# Fitting a nanobody to integration host factor

The site on integration host factor, a DNA-binding protein from Actinomycetota, poses a problem of mixed chemistry. Hydrophobic side chains lie among acidic and basic residues and exposed loop backbone, so a binder has to cover nonpolar surface while leaving polar groups with partners or access to water.

Target sequence: MAPPQLTDAQRRAALAKAAEARRVRAEMKELLRTGSLNLSEVFERAEDEQIVANTKVFAVLISLPGFGKIKAKRLMEDLSIAENRRVRGLGDRQRAKLLEIFS

Starting nanobody sequence: QVQLAETGGGLVQPGGARTLSCAASESVSSFLKMGWYRQAPGKPRELVAEILNGDYVIYGDSLKGRFTISRDNAANTVNLQMNNLAPEDTALYYCNALRVTRGGHYLYWGQGTQVTVSS

A model of the two together, with the target as the first chain:
Amino acid sequence: MAPPQLTDAQRRAALAKAAEARRVRAEMKELLRTGSLNLSEVFERAEDEQIVANTKVFAVLISLPGFGKIKAKRLMEDLSIAENRRVRGLGDRQRAKLLEIFS
Amino acid sequence: QVQLAETGGGLVQPGGARTLSCAASESVSSFLKMGWYRQAPGKPRELVAEILNGDYVIYGDSLKGRFTISRDNAANTVNLQMNNLAPEDTALYYCNALRVTRGGHYLYWGQGTQVTVSS
Repeated sequence: MAPPQLTDAQRRAALAKAAEARRVRAEMKELLRTGSLNLSEVFERAEDEQIVANTKVFAVLISLPGFGKIKAKRLMEDLSIAENRRVRGLGDRQRAKLLEIFS
Repeated sequence: QVQLAETGGGLVQPGGARTLSCAASESVSSFLKMGWYRQAPGKPRELVAEILNGDYVIYGDSLKGRFTISRDNAANTVNLQMNNLAPEDTALYYCNALRVTRGGHYLYWGQGTQVTVSS
């Protein structure tokens, strides 16, 4: 008879999941900006944390000290990393080169 | 307490070449990156070139092809080779270095060296 209340419960769950992702990424970006978290540690966390693994590589790079949007775009082009690539999607050589540059 | 010292500036004729050197009081390989910036009178400071680990280099938009940045670990310098200089390259050239630690990140600047390209 009445439509199920799945939209309210499903909306709240989706909003909570989105809010958690935003919180985790904001914290990660702040730690990257201050140097309290480095790129190697991001890659390690991505092995066990879906939110980190699904973070765009571009967002990680622009959070690194001294590395803004223009430099990050150029670096991704130089390494043939697609604009919307996520951390989990990095190839082994791309991952190794990024670690070499930022270690 | 990091100190950076630029040398190699001076007067040069159009079409000429010049190499700038930036000596550091600590190992140049201990920084995340080192770079060269320049500032002409009445203009904002702009990136000329920077070099990161693994010799990854980034050049300013209009400067690639004429300028080359390199790290010389034996001399403990970061060098900027400038070729085919023109009057618009006249500027005060600064070296900088970025160190990143878990305690913070620190950006160091040299005092600059003047390059003047006479018309």

Residues are numbered sequentially along each chain, not by an antibody scheme. All structures and outcomes here come from a structural model and remain unverified predictions. Each trial mutates the nanobody and is compared with the reference, the best design up to that point.

## 1. Leu52Asp

Leu52, in the nanobody's CDR2, rests against the target's Ile101. With aspartate there, the design ranks far lower. The model cannot place the variant reliably, and a likely cause is the cost of taking a carboxylate out of water to face a hydrocarbon side chain.

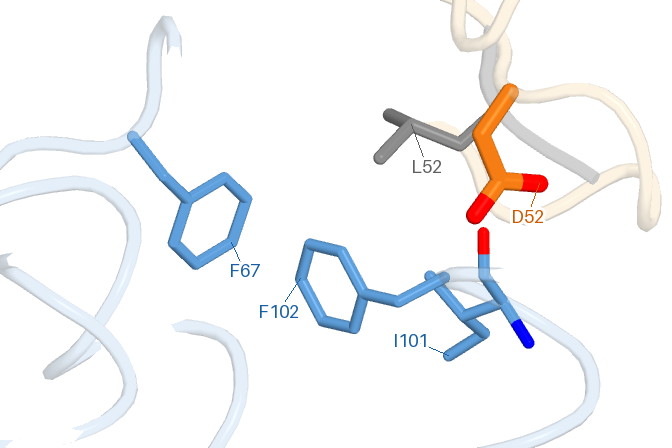
Leu52Asp overlaid on the reference pose near target Phe67, Ile101 and Phe102, with the old side chain gray, the new one orange and target residues blue. These views use one predicted model apiece and draw its polar contacts as dashes; the text counts only contacts that most of the models share.

## 2. Leu52Tyr

The same leucine, in contact with target Ile101, becomes tyrosine. Predicted binding is much weaker, and no dependable pose emerges. An aromatic ring is chemically reasonable beside isoleucine, so the contacts do not explain the loss in this sequence background.

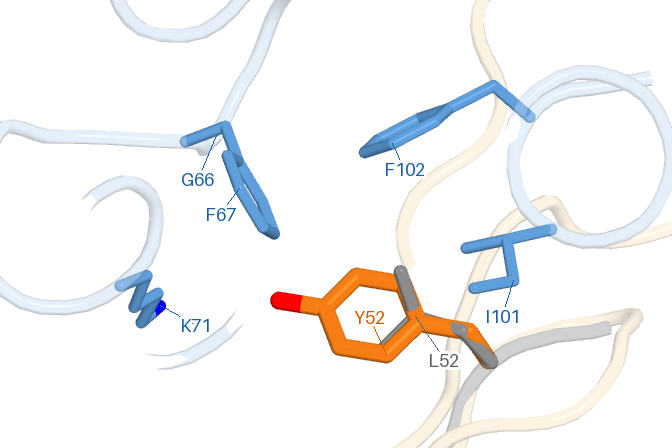
Leu52Tyr overlaid on the reference pose, with target Gly66, Phe67, Lys71, Ile101 and Phe102.

## 3. Asn53Tyr

Asn53 of CDR2 touches target Ile101 and hydrogen-bonds to the backbone of Ser103, the last residue of the target chain. Tyrosine is predicted to be severely damaging. The docking becomes uncertain, perhaps because tyrosine holds its polar group too far out to replace that bond.

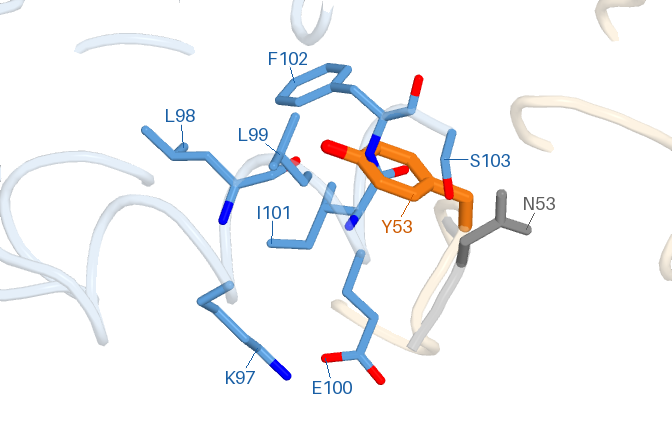
Asn53Tyr overlaid on the reference pose beside target residues Lys97 through Ser103.

## 4. Tyr56Phe

Tyr56 in CDR2 lies against the target's Leu75, Asp78 and Ile101, and hydrogen-bonds to Asp78. Phenylalanine proves far inferior by the score, leaving no trustworthy pose. Only the hydroxyl has been removed, which suggests that its bond to the aspartate helps anchor the nanobody.

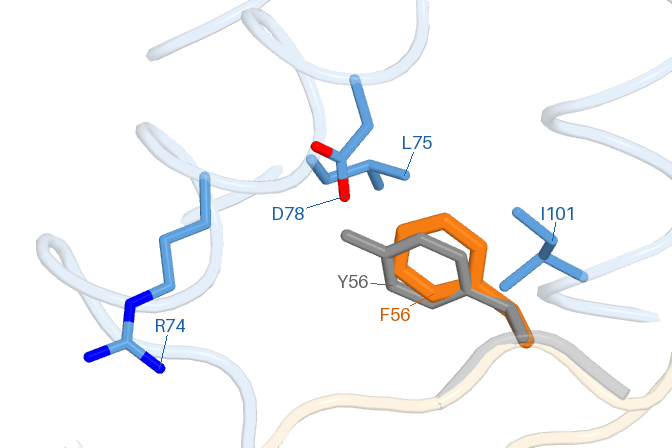
Tyr56Phe overlaid on the reference pose, with target Arg74, Leu75, Asp78 and Ile101.

## 5. Gly104Ser

Gly104 in CDR3 only grazes target Thr34. Serine is predicted to be tolerated, with essentially no change in rank, and the reference keeps glycine. The serine's backbone hydrogen-bonds to that of Thr34, but such a bond needs no side chain, so the addition probably offers little.

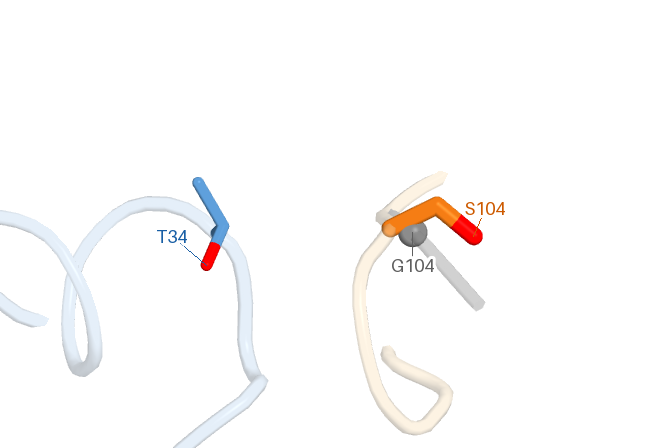
Gly104Ser next to target Thr34.

## 6. Leu98Val

The nanobody's Leu98, in CDR3, leans on Pro65 in a target loop. Shortening it to valine ranks far lower. The complex is no longer well defined, possibly because valine cannot reach the proline ring.

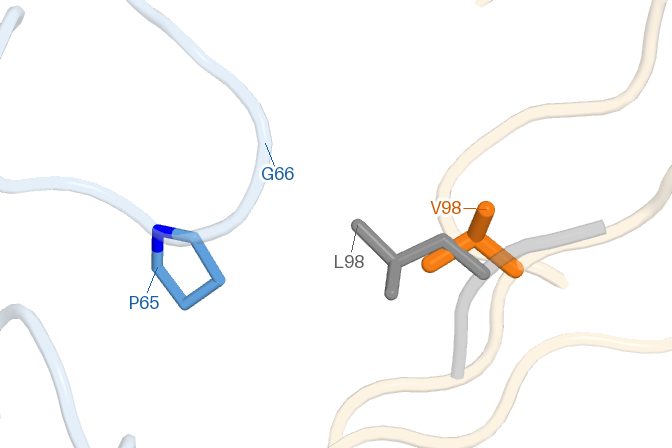
Leu98Val near target Pro65 and Gly66.

## 7. His105Pro

His105 of CDR3 also touches target Pro65. Changing it to proline is predicted to be advantageous, and the variant becomes the reference. Pro105 retains the Pro65 contact and adds one with target Thr34. Its compact ring plausibly suits both neighbours, while its restricted backbone may steady CDR3.

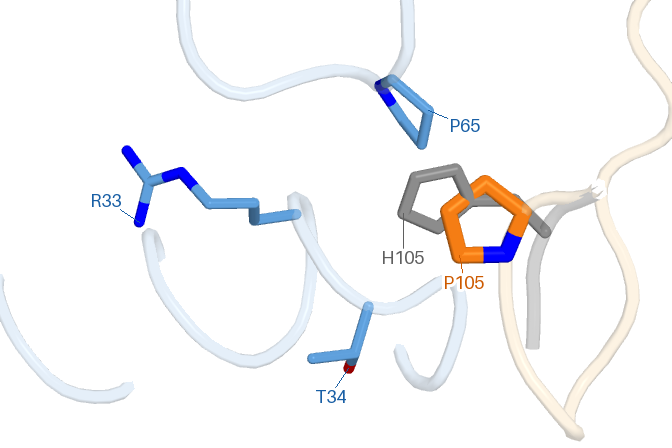
His105Pro with target Arg33, Thr34 and Pro65.

## 8. Pro105Ser

Pro105, which spans the target's Thr34 and Pro65, now becomes serine. Predicted binding is weaker, so proline stays. Serine touches Pro65 but loses Thr34, suggesting that small size alone is insufficient and that proline's nonpolar ring or stiffness matters.

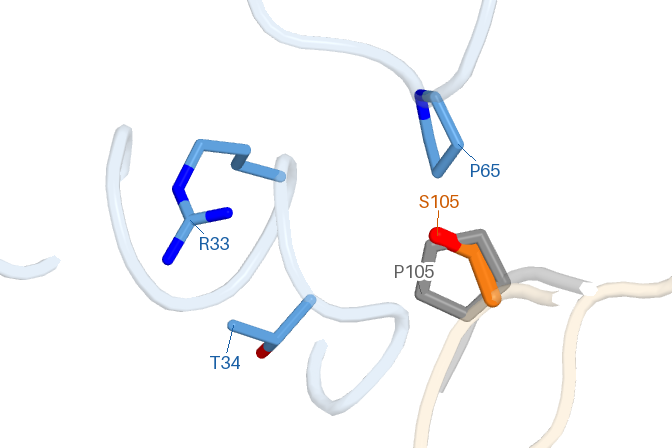
Pro105Ser with target Arg33, Thr34 and Pro65.

## 9. Gly104Arg

Gly104, at the fringe of target Thr34, is replaced by arginine. The design ranks far below the reference and cannot be positioned with confidence. Since serine was tolerated, the likely obstacle is arginine's bulk or charge.

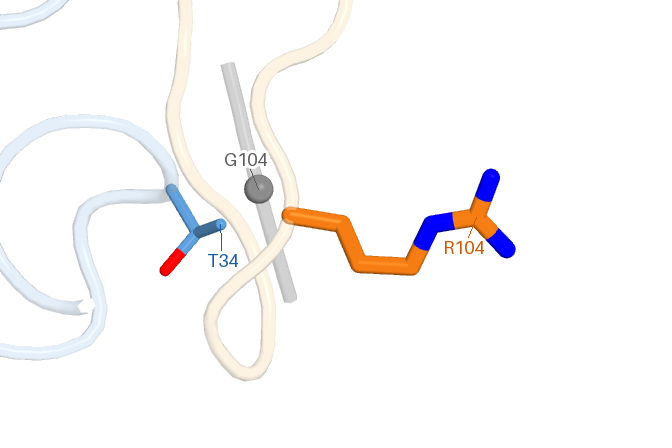
Gly104Arg beside target Thr34.

## 10. Arg102Lys

Arg102 in CDR3 forms a salt bridge with target Glu41 and a hydrogen bond to the target's Ser36 backbone. With lysine the rank is about the same, and arginine is retained. Lysine preserves both interactions and also lies against Ser36, so either long, positive side chain appears to serve.

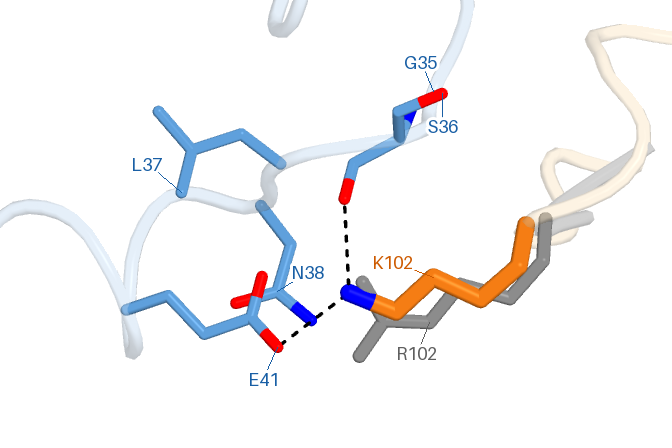
Arg102Lys with target Gly35, Ser36, Leu37, Asn38 and Glu41.

## 11. Leu52Ile

Leu52, still against target Ile101, is exchanged for its isomer isoleucine. This is predicted to be highly damaging, and the pose becomes unreliable. Hydrophobicity hardly changes, so branching next to the backbone may be what spoils the fit.

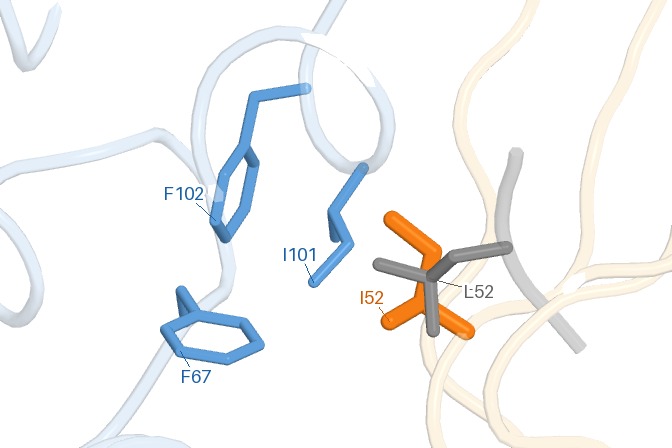
Leu52Ile overlaid on the reference pose, with target Phe67, Ile101 and Phe102.

## 12. Asn53His

Asn53, which touches target Ile101 and bonds to the Ser103 backbone, becomes histidine. The variant is superior by the score and takes over as the reference, carrying Pro105 with it.

His53 keeps both interactions, settles against Ser103 and gains a backbone-to-backbone hydrogen bond with Ile101. Imidazole seems to offer a ring's contact surface while keeping its polar atoms at about asparagine's reach, which tyrosine cannot do.

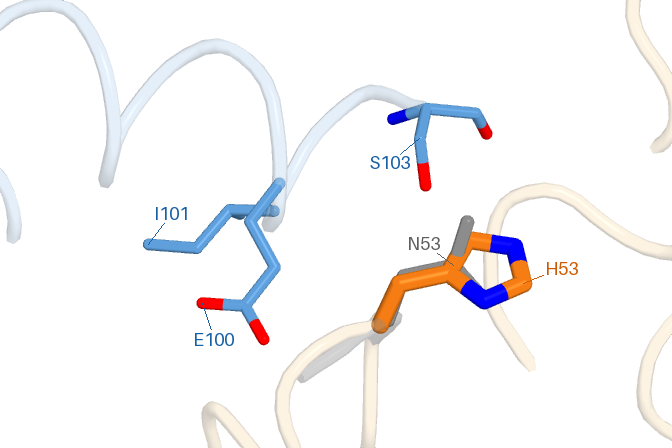
Asn53His with target Glu100, Ile101 and Ser103.

## 13. His53Arg

His53, which contacts and hydrogen-bonds to target Ile101 and Ser103, is changed to arginine. The result ranks lower, and histidine remains. Arginine still touches both residues and bonds to Ser103, but the backbone bond to Ile101 disappears. The longer side chain may shift CDR2, and a new contact between nanobody Leu52 and target Phe67 does not compensate.

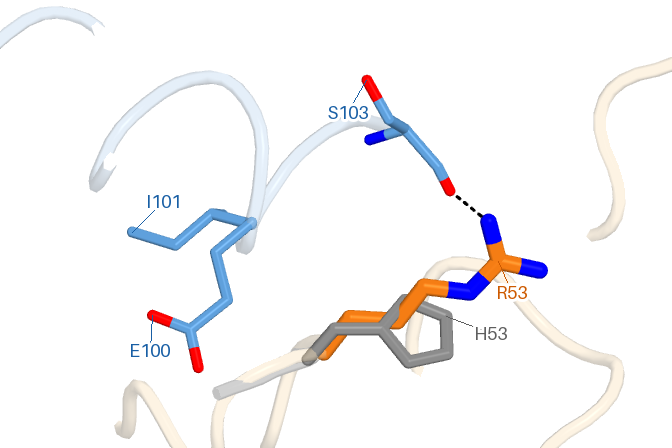
His53Arg with target Glu100, Ile101 and Ser103.

## 14. Leu32Val, Arg102Asn and Gly104His

Leu32 in CDR1 touches target Phe102, and Arg102 engages target Glu41 and Ser36. In the current reference, Gly104 has a backbone bond to target Thr34. They become valine, asparagine and histidine, respectively.

Predicted binding is much weaker, with no settled pose. A shorter reach to Phe102, the loss of the salt bridge and crowding near Thr34 are all plausible causes, but this trial cannot separate them.

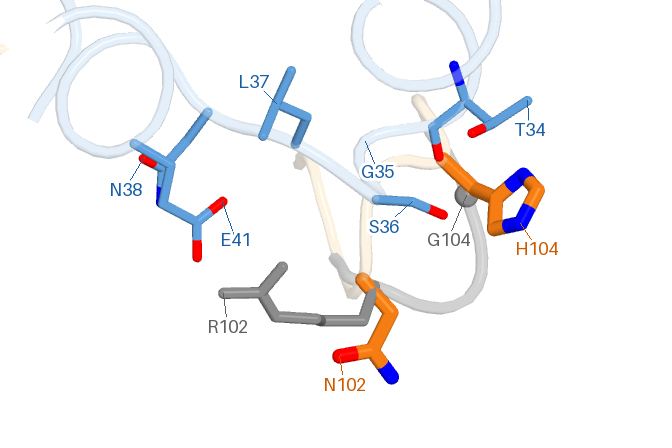
Arg102Asn and Gly104His overlaid on the reference pose, with target Thr34 through Asn38 and Glu41.

## 15. Tyr56Pro

Tyr56, which covers target Leu75 and Ile101 and bonds to Asp78, is replaced by proline. The design is far inferior by the score, and its placement is uncertain. Like phenylalanine, proline has no hydroxyl for Asp78. It also gives up the aromatic surface and may distort CDR2.

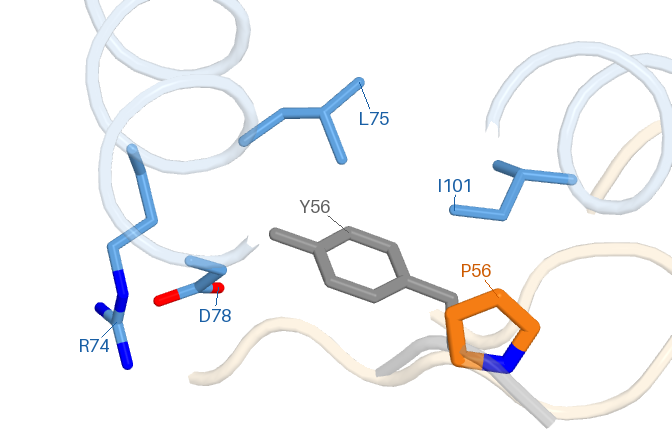
Tyr56Pro overlaid on the reference pose, with target Arg74, Leu75, Asp78 and Ile101.

## 16. Leu32Arg, Leu52Tyr and Arg99Leu

In the reference, Leu32 touches target Phe102, Leu52 touches target Ile101 and Phe102, and Arg99 in CDR3 has no lasting target contact. They become arginine, tyrosine and leucine, respectively. The combination ranks higher and becomes the reference.

Arg32 stays against Phe102 and adds a hydrogen bond to its backbone. Tyr52 extends across Phe67, Ile101 and Phe102, while Leu99 makes no persistent contact. In exchange, the nanobody's His53 loses its hydrogen bonds to Ile101 and Ser103, and its Lys33 no longer rests on target Gly66, though it still bonds to that backbone.

Wider hydrophobic coverage and the new hydrogen bond may outweigh those losses, but no single mutation can be credited. Leu52Tyr was strongly unfavorable in the starting design, so its effect appears to depend on the other substitutions present.

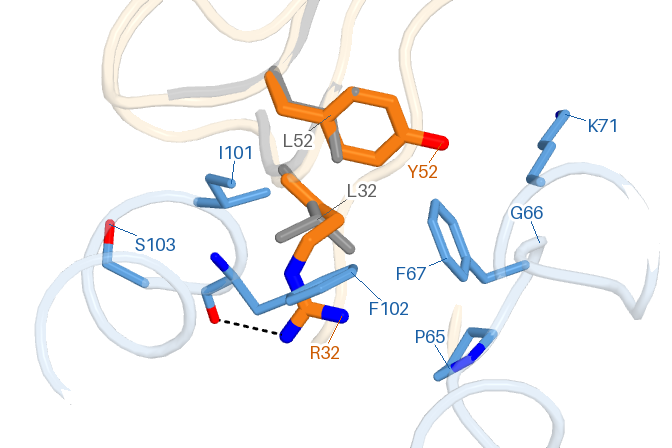
Leu52Tyr and Leu32Arg with target Pro65, Gly66, Phe67, Lys71, Ile101, Phe102 and Ser103.

## What the target favors

The best design overall carries Leu32Arg, Leu52Tyr, Asn53His, Arg99Leu and His105Pro. It ranks far higher than the start, and its interface is predicted with confidence.

Final nanobody sequence: QVQLAETGGGLVQPGGARTLSCAASESVSSFRKMGWYRQAPGKPRELVAEIYHGDYVIYGDSLKGRFTISRDNAANTVNLQMNNLAPEDTALYYCNALLVTRGGPYLYWGQGTQVTVSS

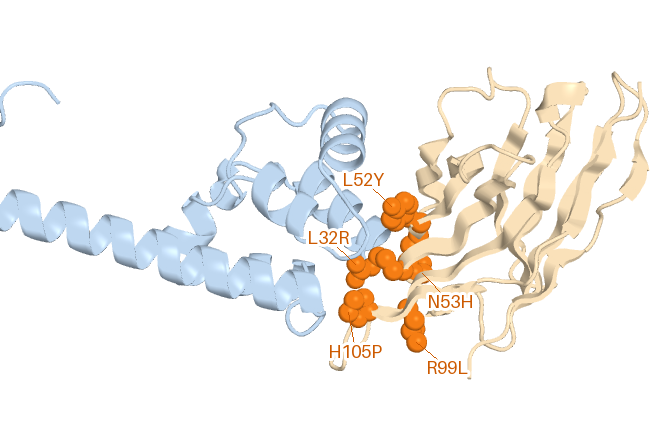
The final complex, with the target pale blue, the nanobody pale orange and side chains that differ from the start as orange spheres.

Around the target's Ile101 and Phe102, the predictions favor closely fitted side chains with well-placed polar groups. Nanobody position 56 prefers tyrosine, whose hydroxyl reaches target Asp78, and position 53 does best with histidine. Position 52 takes leucine, or tyrosine in the final combination with Arg32 and Leu99.

In CDR3, the predictions favor leucine at 98 and proline at 105 against target Pro65, arginine or lysine at 102 for target Glu41, and glycine or serine at 104 beside target Thr34. The nanobody's Val100 also touches Pro65, and its Glu50 pairs with target Lys71, but neither was varied.

The changes to avoid, according to the model, are aspartate or isoleucine at 52, tyrosine or arginine at 53, loss of the hydroxyl at 56, shortening 98 to valine and arginine at 104. Even conservative substitutions can be costly here, so each is best judged in the sequence that will carry it.